Reviewing edits to a minibinder against Hcp

The target is Hcp, the tube protein of a type VI secretion system from Burkholderiales: MPGNSFINFGKDVPKGESLQKGHEGDKGWIEVSDWSWDIEAEHSASKGTGAAVGKATPGNLSITHYFDTSSPTILSKMVTGKHFELITIDMCKTTGDGLQVYFQVQVNSAYVTKVSTKGQEDGSMSQDVEFVFKEIYVGYKAQTNQGGLEAAIPFEWSVKDQKLALGGDTTIKTKLK

The starting design is a 73-residue helical minibinder: DDDDDEEFELFADALDELADANGDGDDDELWIASNLAMQYQRARRHGDDEEEVDRRLAQIRRFLMRLLKRDDQ

A model of the two together, with the target as the first chain:
Amino acid sequence: MPGNSFINFGKDVPKGESLQKGHEGDKGWIEVSDWSWDIEAEHSASKGTGAAVGKATPGNLSITHYFDTSSPTILSKMVTGKHFELITIDMCKTTGDGLQVYFQVQVNSAYVTKVSTKGQEDGSMSQDVEFVFKEIYVGYKAQTNQGGLEAAIPFEWSVKDQKLALGGDTTIKTKLK
Amino acid sequence: DDDDDEEFELFADALDELADANGDGDDDELWIASNLAMQYQRARRHGDDEEEVDRRLAQIRRFLMRLLKRDDQ
């Protein structure tokens, strides 16, 4: 089945291996087989004021992709402690206007915290990667009654500062429109 | 296990000392190390298996060692 999920690591991985039109490897795109991210509200009983709710603690961004041209760079980032400036994940769906991005995640200052490489008997290799990051953008487009997509609805959050950035207050500049 | 928690407390103490020395400064790498400590605590609260907990502790150890070497320069 052709993939509908793609990741781009920016300038440090200028070429990926995706063959999908619109998300070509020559533009840095890589097919992602799985990704996840969560936020968990903390309950702090130690405050003594009853104001225990409201601080969010993010999970790591987690991805799985087939071992490819990005994989040595990801390993290098892990062992050197250097970060990716911006990582983009695009989710696509078929619409009346063709395959379009309906959901996007972007994280900046992304540090690799886990790399797991697994080889299978069939000769395939996969890589699981976890990142922590400074800021996150999430954009979602609902489908219109005419089969197209609405304008993106954003969520932006500075994990470091625990601020909800609405209207583009993060430093992330390229967002789903 | 209890040995992991003892090691984590040493790492947390080291991070607190580095944070105190940094004062009001902006230090993304120190912040990332603190976030890794938070992820360890989340893993313990969720009851993650000991292999995952050990992996997260190793992440903190490695990142903290890098921070300490950086500050020695």

The site on the target spans strands bearing E40, T57, P58, Y111, T113, E130, V132, K134 and W157, the neighboring loops, and helical stretches around V79 and from V159 to L164. All structures and binding effects described here come from computation, and none is an experimental measurement.

The starting design is the first running best, and it has no reliable placement on the target. The first mutant combines D28E in binder helix 2 with R56E in helix 3, so neither old residue has a known partner. The result is a predicted loss. The placement stays uncertain, and contacts offer no explanation.

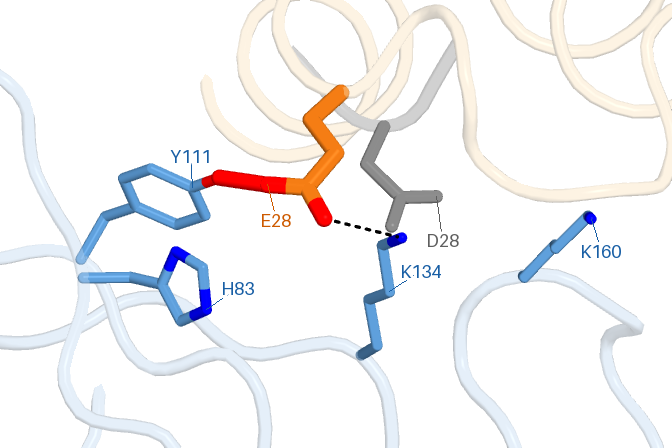
D28E near target H83, Y111, K134 and K160, with the old side chain in gray, the new one in orange and target residues in blue. Here and below, any dashes link polar atoms that lie close in one sampled model; only those that persist from model to model count as bonds in the text.

I32E puts a charge in place of a hydrophobic side chain in helix 2, while R62Y trades a charge for a ring in helix 3. Neither old residue has defined contacts. This mutant ranks lower and remains without a settled pose, leaving the cause unclear.

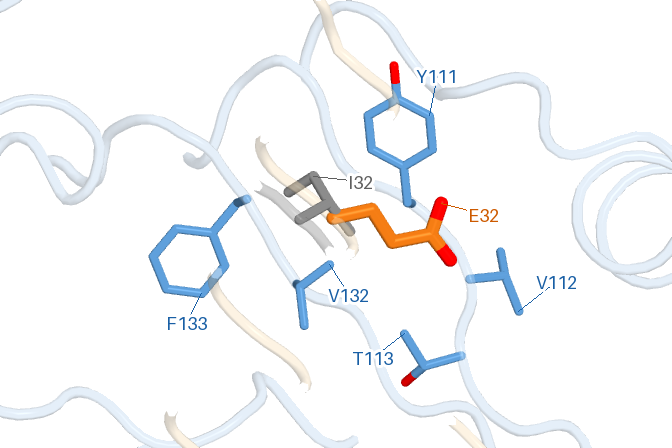
I32E with target Y111, T113, V132 and F133.

L36T in helix 2 and E52A in helix 3 shorten side chains that have no established partners. Predicted binding is essentially unchanged. No dependable pose appears, and the starting design stays the running best.

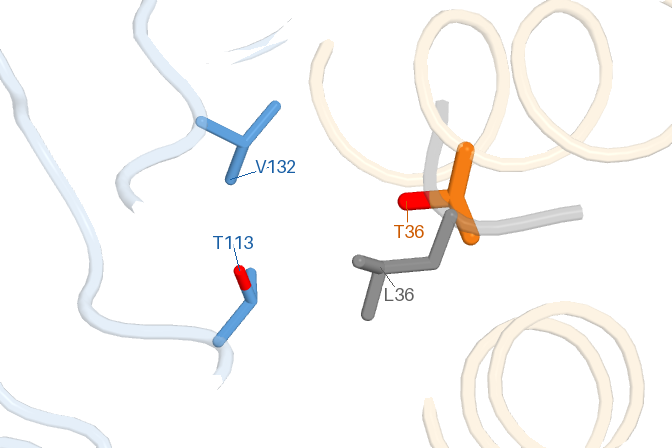
L36T with target T113 and V132.

D28R and E29A remove adjacent acids from helix 2, again with no known contacts to break. The mutant is expected to be a weaker binder. It too is poorly placed, so the loss cannot be traced to a particular interaction.

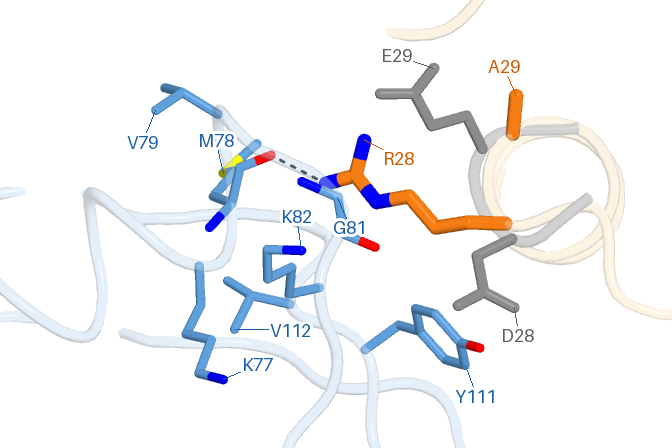
D28R and E29A near target M78, V79, K82 and Y111, with the old binder laid onto the new pose.

Q39M removes an amide from helix 2, and F63L removes a ring from helix 3, neither with an assigned partner. The pair is expected to reduce affinity. The pose is still unresolved and does not show why.

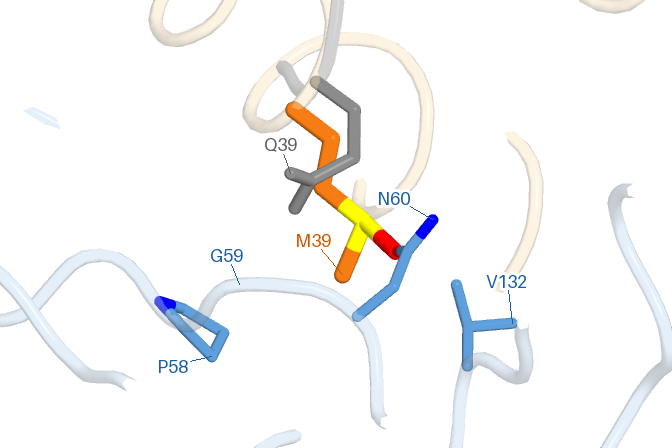
Q39M with target P58, G59, N60 and V132.

D4I and A19L add hydrophobic bulk to helix 1, where the old residues likewise have no defined contacts. The result is a large predicted gain, and both edits enter the running best. The binder now has a defined pose, with helices 2 and 3 supplying most of the interface. Yet I4 has no consistent contact with the target, and L19 only grazes target K163. The benefit may be indirect, perhaps through the binder's own fold, and cannot be assigned to either edit.

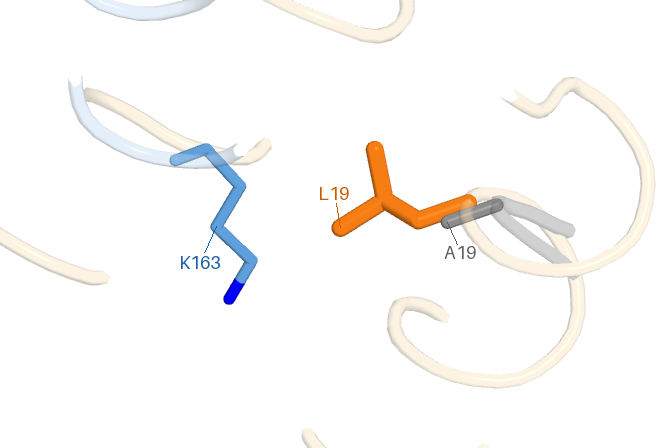
A19L beside target K163, with the old binder laid onto the new pose.

S34K changes a helix 2 serine that brushes target V159 and K163. It comes with Q59H, at a helix 3 glutamine that lies against target T113 and hydrogen-bonds to its backbone. This mutant ranks far lower. K34 packs against V159, and H59 keeps touching T113 but without the hydrogen bond. Binder L19 and D20 gain contacts with target K163, while binder R56 loses its salt bridge to target E130. The polar links lost from helix 3 may matter more than the additions.

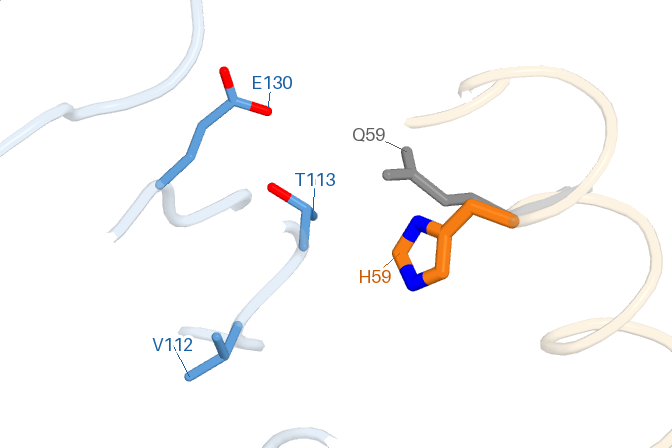
Q59H with target V112, T113 and E130.

D24E lengthens a loop residue whose backbone hydrogen-bonds to target K160, and L36R replaces a helix 2 leucine resting on target V132. A large predicted loss follows, and the binder no longer holds a reliable pose. Forcing a charge against the nonpolar valine is a plausible cause, though the loop edit may contribute.

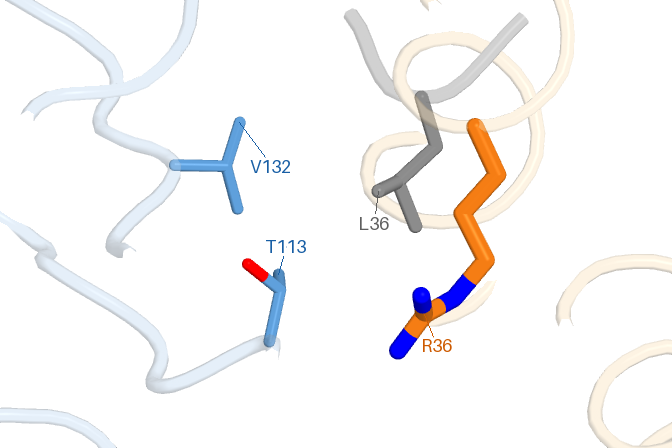
L36R with target T113 and V132.

Q39Y replaces a glutamine that hydrogen-bonds to the backbone of target P58 and lies along G59 and N60. Alongside it, R56S shortens the arginine paired with target E130. The mutant is expected to be a much weaker binder. Its placement becomes uncertain, possibly because serine cannot form the salt bridge and a rigid ring fits poorly against the target's backbone.

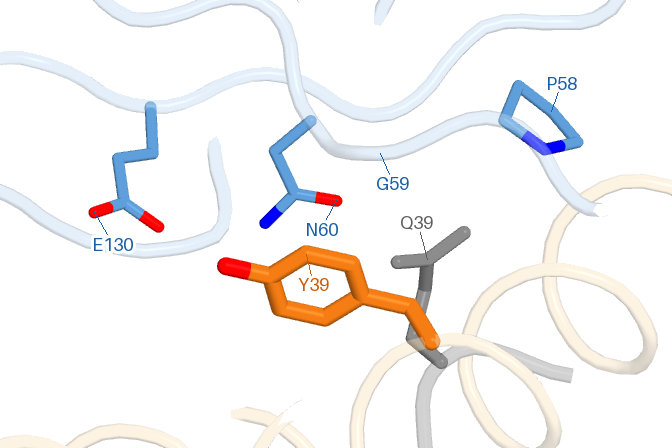
Q39Y with target P58, G59, N60 and E130.

L19W enlarges the leucine at the edge of target K163, and Q39S shortens the glutamine that reaches target P58, G59 and N60. Together they are expected to reduce affinity sharply. W19 packs against K163, but S39 only skims N60, and binder D24 and D26 lose their hydrogen bond and salt bridge, respectively, to target K160. Serine is probably too short for this position, and the tryptophan may disturb the nearby binder loop.

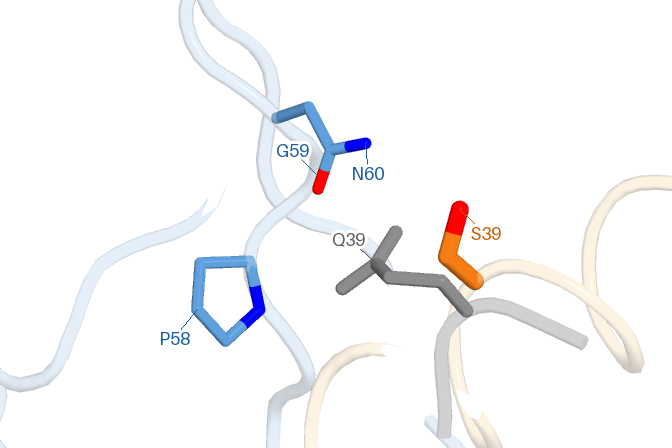
Q39S with target P58, G59 and N60.

D28E returns, now at an aspartate that hydrogen-bonds to target S109 and forms a salt bridge with K134. Its partner edit is R42P, at a helix 2 arginine that pairs with target D38 and E40 and hydrogen-bonds to the backbone of T57. The predicted loss is large. E28 keeps only the bond to S109, and P42 merely rests on T57. Binder R55 and R56 also lose links to target T113 and E130. The missing charge pairs probably hurt, and proline may distort the helix.

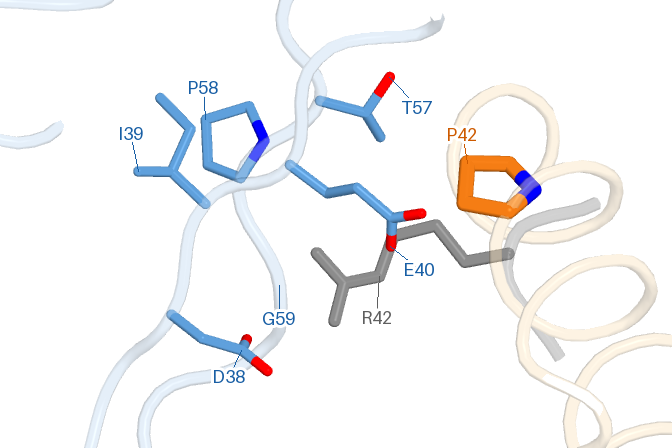
R42P with target D38, E40, T57 and P58.

N35Y alters a helix 2 asparagine that packs against target V132 and V159 and hydrogen-bonds to the backbone of F133. R66W alters a helix 3 arginine bonded to the backbone of target G81. This mutant ranks far below the running best. Y35 reaches widely, touching target P58 and W157 and hydrogen-bonding to W37 and G59, while W66 lies on T80 and G81. However, both original backbone bonds are gone, and binder W31 and I32 leave target K134. The added contacts appear not to compensate for those displaced.

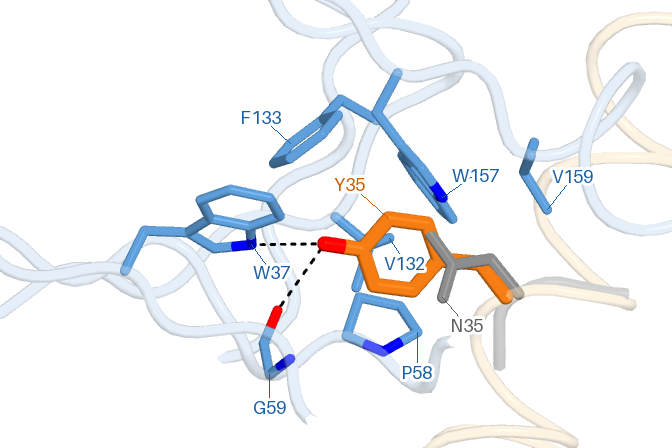
N35Y with target W37, P58, G59, V132, F133, W157 and V159.

E29R reverses a helix 2 charge in slight contact with target Y111, and R42Y replaces the arginine that engages target D38, E40 and T57. Much weaker binding is expected. R29 packs against Y111 and Y42 against E40, but the salt bridges vanish, and binder N35 loses its hold on target V132 and F133. A neutral ring seems a poor match for this acidic patch.

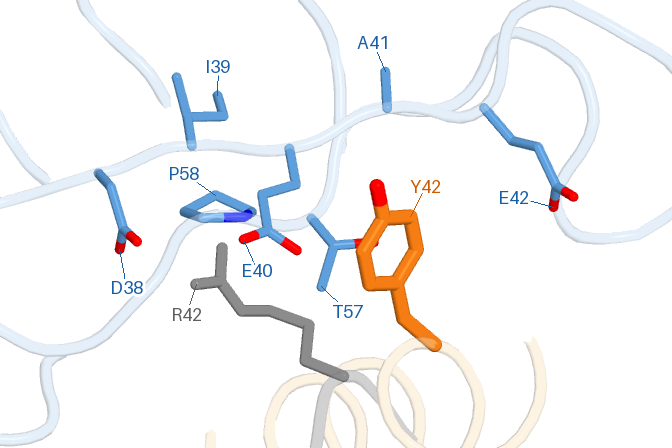
R42Y with target D38, E40, E42, T57 and P58.

M38T shortens a helix 2 methionine lying on target T57 and W157, while R42N shortens the arginine paired with target D38 and E40. The outcome is a large predicted loss, and the pose shifts. T38 keeps T57 and hydrogen-bonds to target K163 but leaves W157. N42 hydrogen-bonds to T57 without replacing the salt bridges. Binder W31 again leaves target K134, and binder N35 leaves V132 and F133. As with proline and tyrosine, losing the positive charge at position 42 is a likely contributor.

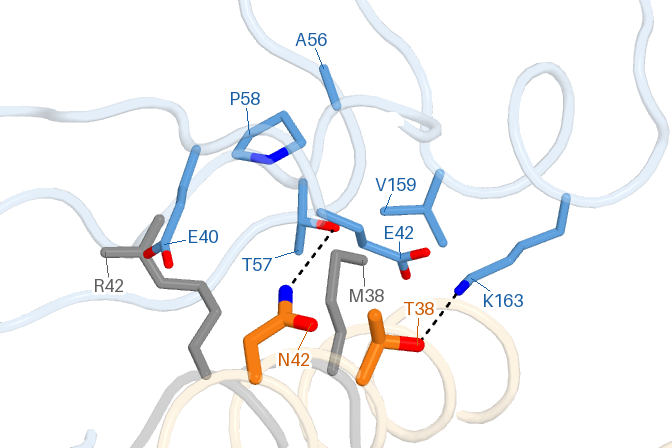
R42N and M38T with target E40, T57, P58, V159 and K163.

N35A and R66I put nonpolar side chains in place of those bonded to the backbones of target F133 and G81. The mutant ranks much lower. A35 makes only faint contact with target V132, F133 and V159, and I66 touches G81 without a hydrogen bond. Binder I32 moves off target V132, F133 and K134 toward H83 and S109. Since both larger and smaller replacements fare poorly, the backbone bonds may be what counts, although these two positions always change together.

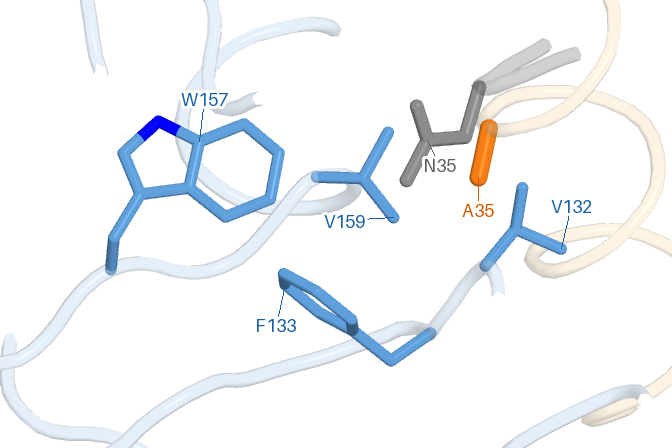
N35A with target V132, F133, W157 and V159.

I32Q makes polar an isoleucine nestled against target Y111, V132, F133 and K134. It is paired with Q39Y, at the glutamine bonded to the backbone of target P58. The edits are expected to reduce affinity greatly. The defined pose is lost, as in the earlier mutant carrying Q39Y. That casts suspicion on the tyrosine, though placing an amide on a largely nonpolar patch could also be costly.

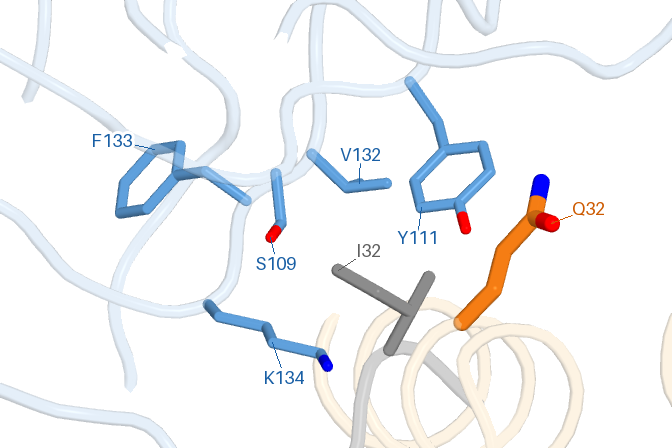
I32Q with target S109, Y111, V132, F133 and K134.

F63M replaces a helix 3 phenylalanine packed against target Y111, and L67V trims a leucine with no lasting target contact. This mutant is expected to be a stronger binder and becomes the running best. M63 still packs against Y111, and V67 has no steady partner on the target. Flexible methionine may fit the ring better, or valine may help the binder's own packing, but the contacts do not settle it.

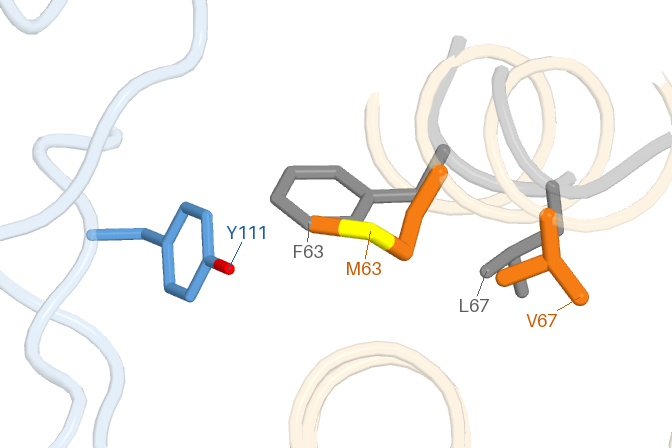
F63M and L67V with target Y111.

The best design overall carries D4I, A19L, F63M and L67V. It ranks far above the start and has a confidently predicted interface: DDDIDEEFELFADALDELLDANGDGDDDELWIASNLAMQYQRARRHGDDEEEVDRRLAQIRRMLMRVLKRDDQ

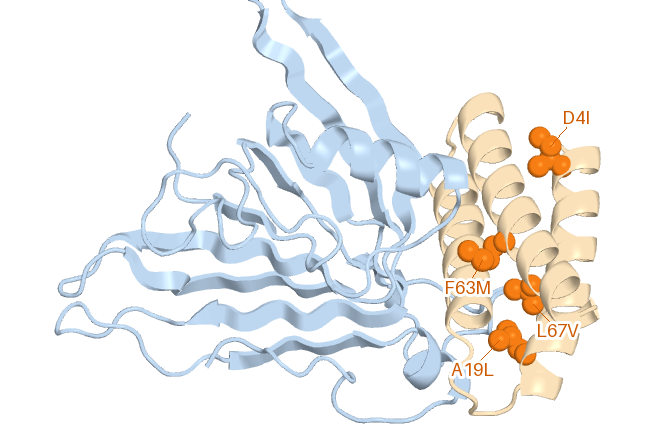
The whole final complex, with the target in pale blue, the binder in pale orange and side chains that differ from the start as orange spheres.

For this target, the predictions favor a hydrophobic center carried mainly by binder helix 2. Binder W31 covers target K134, V159, K160, K163 and L164. Binder I32 and L36 cover target V132, with I32 also reaching Y111 and F133, and binder M38 lies on target T57, P58 and W157. From helix 3, binder M63 adds nonpolar contact with target Y111.

Around that center, the predictions favor polar side chains that reach the target's backbone: amides at binder 35, 39 and 59 for target F133, P58 and T113, and arginines at binder 62 and 66 for target M78, V79 and G81. They also favor complementary charge. Arginine at binder 42 meets target D38 and E40, and arginines at binder 55 and 56 meet target E130. Aspartates at binder 16, 26 and 28 face target K163, K160 and K134.

The predictions disfavor charged or polar replacements over target V132, loss of the arginine at binder 42, and aromatic or shortened replacements at binder 35 and 39, even when a ring adds contacts. Every edit comes in a pair, so these preferences for single positions remain inferences. The predicted gains come from hydrophobic edits at the margin of the interface or away from it, and the binder's helix 2 stays as it began.